Scientist: The target is UPF0282 protein Pars_1056 from Pyrobaculum arsenaticum.

Target sequence: MEILPVGEESLGVRSMCLYVETRDVRILFDAGVSLAPRRFGLPPHPRELERARSVRGEIVRLAQQADIITVSHYHRDHFTPWYPSVYMATDGETYKKVYGGKKVLMKSPADLNWSQRRRHYGLAKALQEAGAKAVYADGGEWRIGGTVIRASPPLWHGPAGSKTGRVIAFAVSDGEERLVFVPDVEGPVEPEPVAFLEEVKPTVVVVGGPPTYLGWELERALQRLTEIIDIGPHTLVLAHHLLRDLAWREKIEAVLQRAEKRGVRVATYAGLLGRKDELLEAMRRDLYAAEPAAAQPAEEGIDEGD

Starting nanobody: QVQLVESGGALVQPGGSLRLSCAASGFTFSEYAMRWYRQAPGKEREWVAGISSYGSYTSYEDSVKGRFTISRDDARNTVYLQMNSLKPEDTAVYYCAAYRYDSSGSYYDYWGQGTQVTVSS

The two are predicted to dock like this:
Amino acid sequence: MEILPVGEESLGVRSMCLYVETRDVRILFDAGVSLAPRRFGLPPHPRELERARSVRGEIVRLAQQADIITVSHYHRDHFTPWYPSVYMATDGETYKKVYGGKKVLMKSPADLNWSQRRRHYGLAKALQEAGAKAVYADGGEWRIGGTVIRASPPLWHGPAGSKTGRVIAFAVSDGEERLVFVPDVEGPVEPEPVAFLEEVKPTVVVVGGPPTYLGWELERALQRLTEIIDIGPHTLVLAHHLLRDLAWREKIEAVLQRAEKRGVRVATYAGLLGRKDELLEAMRRDLYAAEPAAAQPAEEGIDEGD
Amino acid sequence: QVQLVESGGALVQPGGSLRLSCAASGFTFSEYAMRWYRQAPGKEREWVAGISSYGSYTSYEDSVKGRFTISRDDARNTVYLQMNSLKPEDTAVYYCAAYRYDSSGSYYDYWGQGTQVTVSS
Repeated sequence: MEILPVGEESLGVRSMCLYVETRDVRILFDAGVSLAPRRFGLPPHPRELERARSVRGEIVRLAQQADIITVSHYHRDHFTPWYPSVYMATDGETYKKVYGGKKVLMKSPADLNWSQRRRHYGLAKALQEAGAKAVYADGGEWRIGGTVIRASPPLWHGPAGSKTGRVIAFAVSDGEERLVFVPDVEGPVEPEPVAFLEEVKPTVVVVGGPPTYLGWELERALQRLTEIIDIGPHTLVLAHHLLRDLAWREKIEAVLQRAEKRGVRVATYAGLLGRKDELLEAMRRDLYAAEPAAAQPAEEGIDEGD
Repeated sequence: QVQLVESGGALVQPGGSLRLSCAASGFTFSEYAMRWYRQAPGKEREWVAGISSYGSYTSYEDSVKGRFTISRDDARNTVYLQMNSLKPEDTAVYYCAAYRYDSSGSYYDYWGQGTQVTVSS
């Protein structure tokens, strides 16, 4: 199994995009990238804009190689939009390059809030126009040669009842490795993501970590992360929300110590690539402090944000 | 009291090199990004180079890219500008500045008095 990190906060953008290749199938998980339109009272820095364009280019390139593309949920950093966006680095044709002719495993529209329902509707129409083969993946299983792909039932995006809604996780097994992609569970906080992982018994876990910069539910998330370590993967990838915080390592120090004791490697996407973390959103004030910002590009084609 | 003191300005020939230093005191140096500006006679002060408080992000004005290198030594509270392949157009008073942004997007800055660099045959 080959695992290639594509986009994440440690690579300078909002994303969890991951490319996985087995002998039988090539999968692009959550082909999305975005930038926070406002952080610390500041818009994206030119450095962040350049990085978003670079990551989008890689997403497009890898999507063309992929057999299957996932949509775990309907947040803009987890799919490619059908409209131009400066902060998502798209033009009006990008979605066709990403989804054209592809099998798309996507979360069911059940129990979506109003904004997610609109995004689902727009994306479903765009996938049809691109000639994609979209399937609602919740709880499903697919066998492709010696590779098994499994989707979880809906899991909470953070605490139960959260307005952020629900996501699906994906497990991929090729007989040697068992990778589970668990986006945007914010830790996790709820026990159900851990129960799914216990059932799969993964060798590699890629999880959307707690939003330490917001301070929400950290104690519960640390407990869940400890439970995940105790399942015994050889690698735990902590991704996404926690990497919006320069102090993330300090805030999860107990989890890192337990992982060390248990021989579990903890990495970011950048760490998997042998690179230093470049937490550009968390550094936004420092980027502006080092370099005077010229006038920002207009947000053409974006109706408003998140 | 806050002080930024530049040094190392000199008269040099075109193609020559200089290293400017800026010694800081009176504030927590490691919390600030550092910048170099320059001002030629009759012109507005312009940004030349910057380095983040982490030291991992550097940025340069286009006309100095590949010729100038900014660096910092937090143990000595000092920022440097290594200037190579100097041109007459680089003639200016060079200023050191310290910048920090707060959580609201407001910023705080400190400035040095400047050091003269003259590039002439």

Colleague: The structures and binding outcomes here are all predictions, with no measurements behind them.

Scientist: Numbering each chain sequentially, what does A33F+R35Y+S56K do to the nanobody?

Colleague: Computed binding goes down sharply, so the starting design stays. In that design, binder Ala33 sits against target Ala289 and Ala290, while binder Arg35 hydrogen-bonds to the backbone of target Tyr288 and Ala289 and rests on Pro292. Binder Ser56 only grazes target Met283. The candidate cannot be placed reliably, so its new contacts are unknown. Phenylalanine may crowd the target helix and tyrosine may fail to replace arginine's hydrogen bonds, but no single mutation can be blamed.

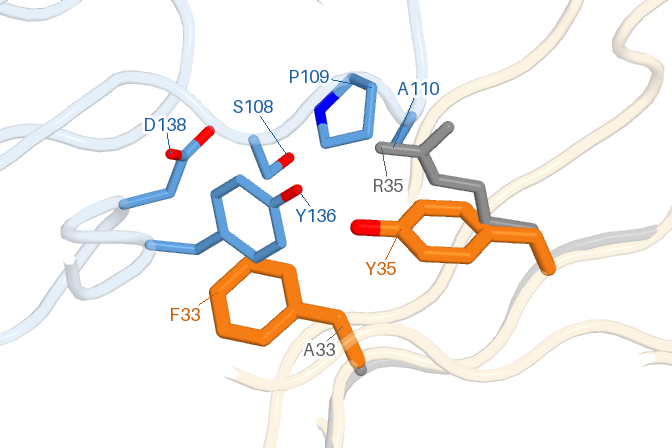
R35Y and A33F, with the old binder laid onto the new pose, show old side chains in gray, new ones in orange and target residues, including Pro109, Tyr136 and Asp138, in blue. Each close-up shows one of several predicted models, with close polar atoms joined by dashes; the discussion ignores those that don't recur across predictions.

Scientist: What about Y54R+R100Y?

Colleague: It is strongly disfavored by the calculation and is dropped. Binder Tyr54 in CDR2 originally lies against target Leu246 and Met283, and binder Arg100 in CDR3 brushes target Ala289. A charged arginine might suit that hydrophobic patch poorly, though there is no trustworthy pose to check this against.

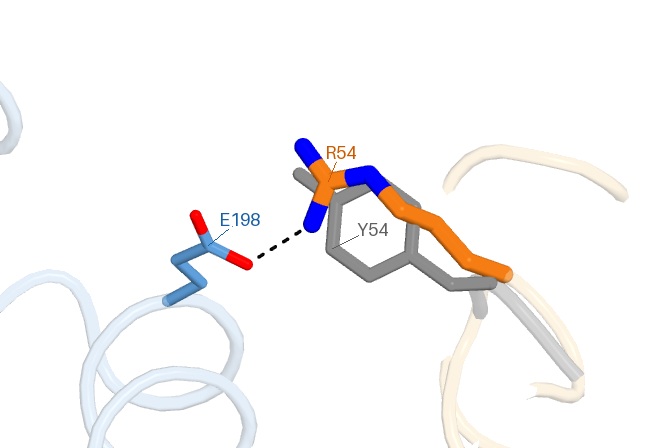
Y54R is shown near target Glu198, with the old binder laid onto the new pose.

Scientist: How does S53R+Y54G+R100Y+S103E+S104E fare?

Colleague: Computed binding goes up, making this the best design so far. Binder Ser53 hydrogen-bonds to target Asp286, whereas Arg53 forms a salt bridge with it, despite lying near the positive target Arg285. On the binder, Gly54 gives up the tyrosine's hydrophobic contacts and Tyr100 has no lasting partner. The two glutamates, like the serines before them, only skim target Phe40 and Gly41, with position 103 also near target Arg285.

The salt bridge is a plausible source of the gain, but the mutations arrive together. Since R100Y is tolerated here, Y54R looks the likelier problem in the previous candidate.

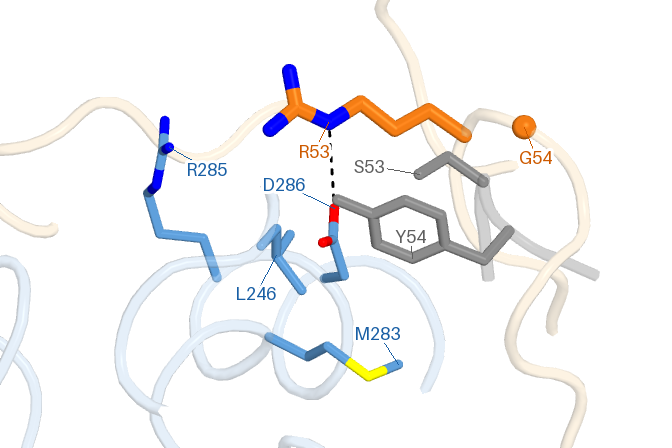
S53R and Y54G are shown with target Leu246, Met283, Arg285 and Asp286.

Scientist: Building on that design, what does E61A do?

Colleague: Computed binding is essentially unchanged, and the mutation is not kept. Neither glutamate nor alanine at this framework position holds a contact with the target. Elsewhere, binder Ser52 settles against target Asp286, while binder Ser59 loses its packing with target Glu291.

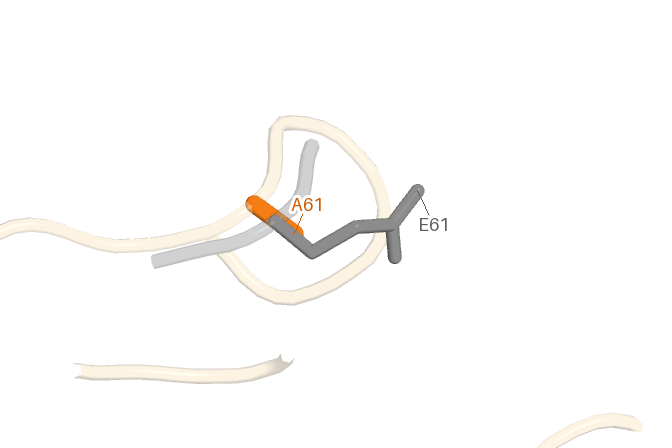
E61A is shown with no target residue close enough to draw.

Scientist: And A33G+S56T+K65R?

Colleague: The set is predicted to be harmless but no help, so it is left behind. Binder Gly33 trades alanine's packing against target Ala289 and Ala290 for a light touch on Ala289. Binder Thr56 grazes target Lys276 as well as Met283, and binder Arg65 brings a positive charge near target Arg47, where the lysine has no stable contact. Binder Ser52 gains packing with target Asp286, and binder Ser59 a hydrogen bond to target Arg47. Small gains and costs may cancel.

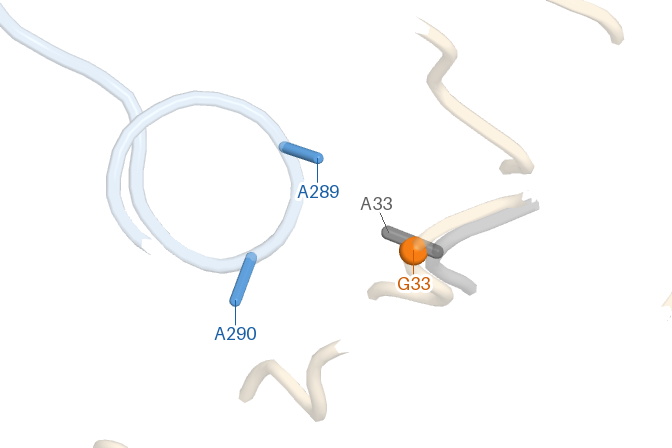
A33G is shown beside target Ala289 and Ala290.

Scientist: What happens with Y57I+D102I?

Colleague: That pair is predicted to be very harmful and is discarded. Binder Tyr57 does two jobs, lying against target Leu287 and Ala290 and hydrogen-bonding to target Glu291. Binder Asp102 makes only glancing contact with target Phe40 and Arg285. No dependable pose emerges for the candidate. Isoleucine has neither tyrosine's ring nor its hydroxyl, so I suspect Y57I, although D102I could also disturb CDR3.

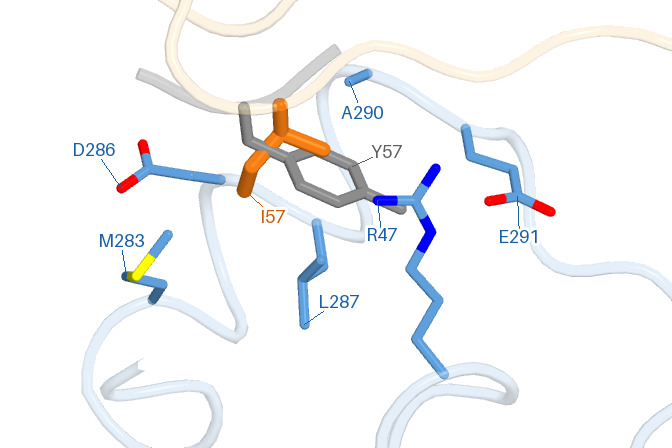
Y57I is shown among target residues including Arg47, Leu287, Ala290 and Glu291.

Scientist: What is the result for A33G+E104S?

Colleague: It is slightly favored by the calculation and becomes the best design so far. Binder Gly33 again only brushes target Ala289, giving up alanine's closer packing, and binder Ser52 again meets target Asp286. Binder Ser104 skims target Phe40 and Gly41 just as the glutamate does. Removing a methyl group may let the nanobody settle better against the helix, but the reversion at 104 could also contribute.

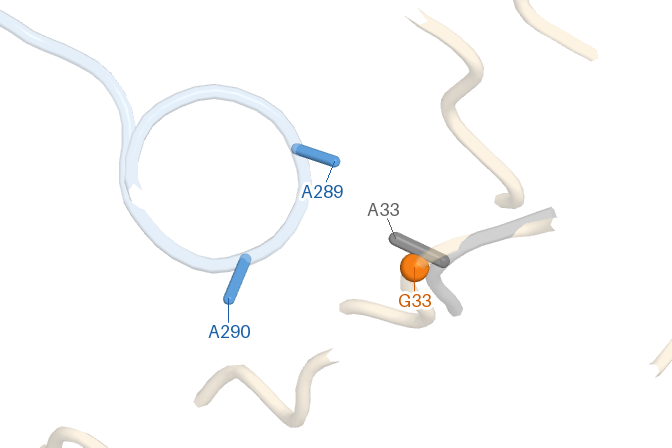
A33G is shown facing target Ala289 and Ala290.

Scientist: From there, what about G33A+Y108F?

Colleague: Computed binding goes down a little, so neither is adopted. Binder Ala33 regains its packing with target Ala289 and Ala290, while binder Ser52 loses its own with target Asp286. Binder position 108 has no persistent contact with either ring. This fits a mild preference for glycine at 33, though Y108F is not ruled out. More contact at one residue need not improve the whole interface.

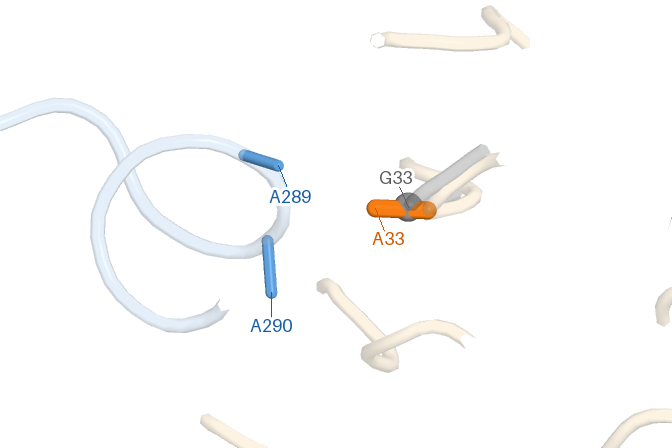
G33A is shown with target Ala289 and Ala290.

Scientist: How does S56T+Y99W compare?

Colleague: The calculation is indifferent, and the best design so far stands. Binder Trp99 rests on target Ala289 as the tyrosine does, and binder Thr56, like serine, hardly reaches target Met283. Binder Arg53 adds packing with target Asp286, without evident benefit. The smaller ring at 99 seems sufficient to cover an alanine.

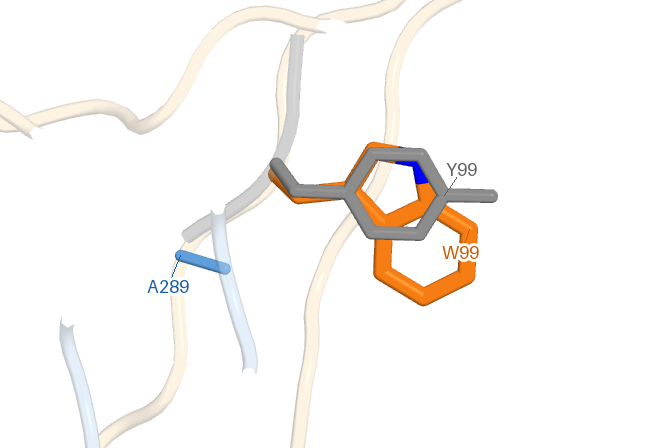
Y99W is shown next to target Ala289.

Scientist: What does E61A do now that the binder carries Gly33?

Colleague: It is again predicted to be neutral and is not retained. Binder position 61 has no lasting contact before or after. Binder Ser52 loses its packing with target Asp286, which suggests that this contact alone does not decide the outcome.

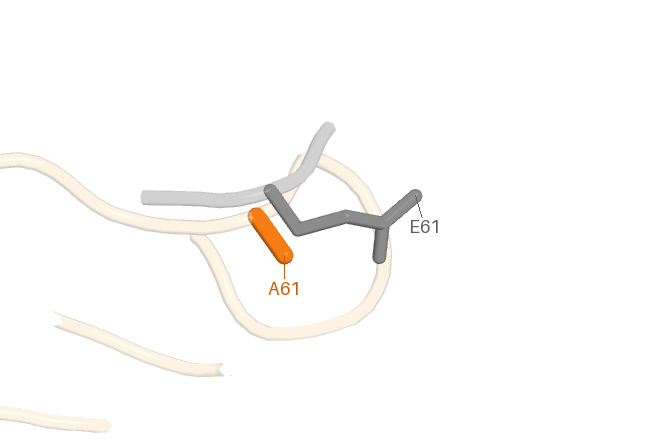
E61A is shown without any target residue in drawing range.

Scientist: And E61A+S106K?

Colleague: Together they are predicted to be slightly helpful, and both join the best design so far. Neither the framework position nor the CDR3 position engages the target consistently, with old or new side chains, so the contacts do not explain the gain. Since E61A alone is neutral, S106K or the combination may be responsible, perhaps through a more positive overall charge.

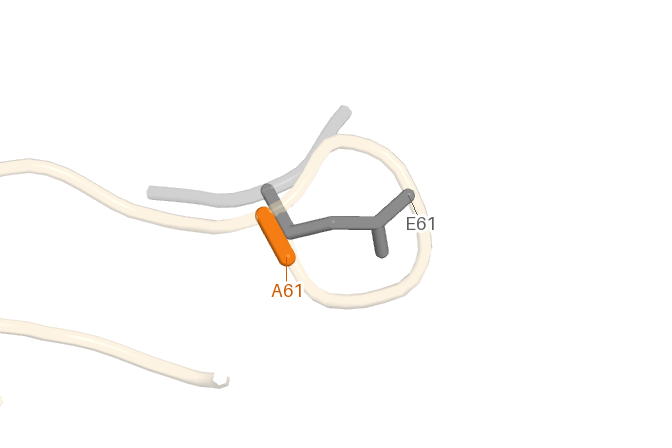
E61A is shown in the framework, with no target residue near enough to include.

Scientist: What comes of S56T+T58K+K65R?

Colleague: Computed binding stays about level, so none is carried forward. Binder position 56 still just grazes target Met283, and binder position 58 finds no regular partner as threonine or lysine. Binder Arg65 again approaches target Arg47, a pairing of like charges that offers no obvious advantage.

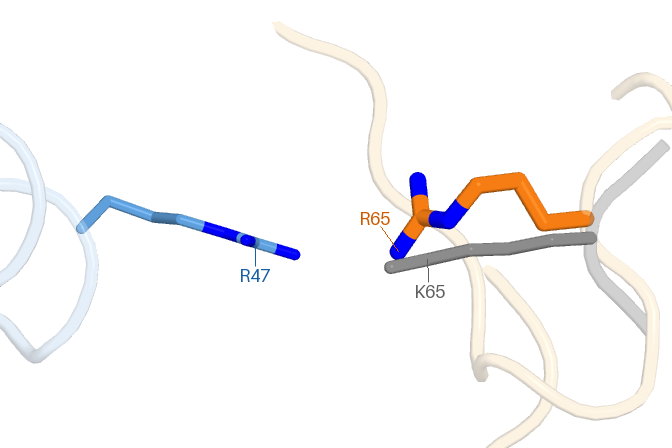
K65R is shown with target Arg47.

Scientist: What about S56T+D62K?

Colleague: It is neither favored nor disfavored, and the design stays as it is. Binder Thr56 keeps serine's faint contact with target Met283, while binder position 62 has no stable contact with either charge. Added positive charge therefore does not seem to help everywhere.

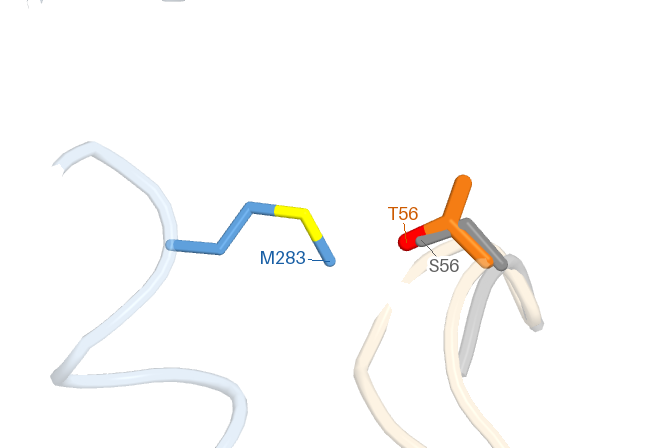
S56T is shown beside target Met283.

Scientist: How does G33N+A61E+K106T turn out?

Colleague: Computed binding goes down steeply, and the candidate is set aside. Binder Asn33 presses against target Ala289, which glycine only brushes, while binder positions 61 and 106 remain without firm contacts. Losing Ala61 and Lys106 would be expected to cost only a little. I therefore suspect that a larger, polar side chain fits poorly at 33, though the mutation is not tested alone.

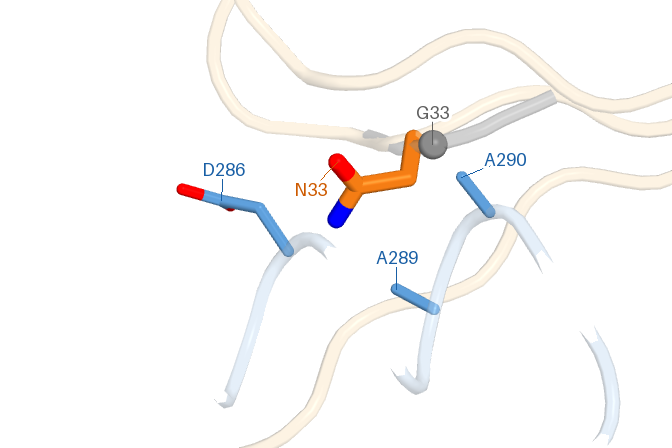
G33N is shown with target Asp286, Ala289 and Ala290.

Scientist: Which design is best overall?

Colleague: It is the one carrying A33G+S53R+Y54G+E61A+R100Y+S103E+S106K, which the calculation strongly favors over the start.

Final sequence: QVQLVESGGALVQPGGSLRLSCAASGFTFSEYGMRWYRQAPGKEREWVAGISRGGSYTSYADSVKGRFTISRDDARNTVYLQMNSLKPEDTAVYYCAAYYYDESGKYYDYWGQGTQVTVSS

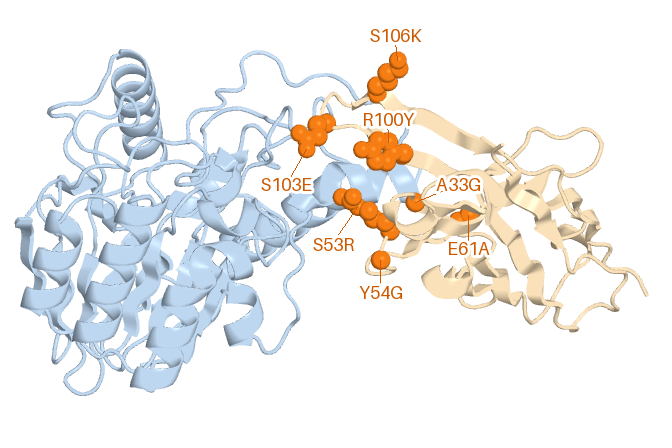
The final complex shows the target in pale blue and the binder in pale orange, with side chains that differ from the start as orange spheres.

Scientist: So what does this target want from a binder?

Colleague: The predictions favor a close fit along the target helix from Arg285 to Ala290 and the loop just after it. Binder Arg35 and Trp47 supply hydrogen bonds to the target backbone at Tyr288, Ala289 and Ala290, and both rest on target Pro292. Target Asp286 takes a positive partner in binder Arg53, with Ser52 alongside, while target Glu291 takes hydrogen bonds from binder Tyr57 and Ser59.

Aromatic side chains supply much of the packing. Binder Tyr57 covers target Leu287 and Ala290, tyrosine or tryptophan at binder position 99 covers target Ala289, and binder Tyr101 lies against target Leu42, Arg285, Tyr288 and Ala289. Binder Gly105 adds a backbone hydrogen bond to target Phe40. Binder positions 47, 52, 59, 101 and 105 are never varied, so their importance is inferred from modelled contacts alone.

The predictions also favor a very small residue at binder position 33, with glycine perhaps just ahead of alanine. They argue against phenylalanine or asparagine there, arginine at 54, and replacing Arg35 or Tyr57, although each warning comes from combined mutations. Threonine at 56 and the tested changes at 58, 62 and 65 bring no evident gain in computed binding.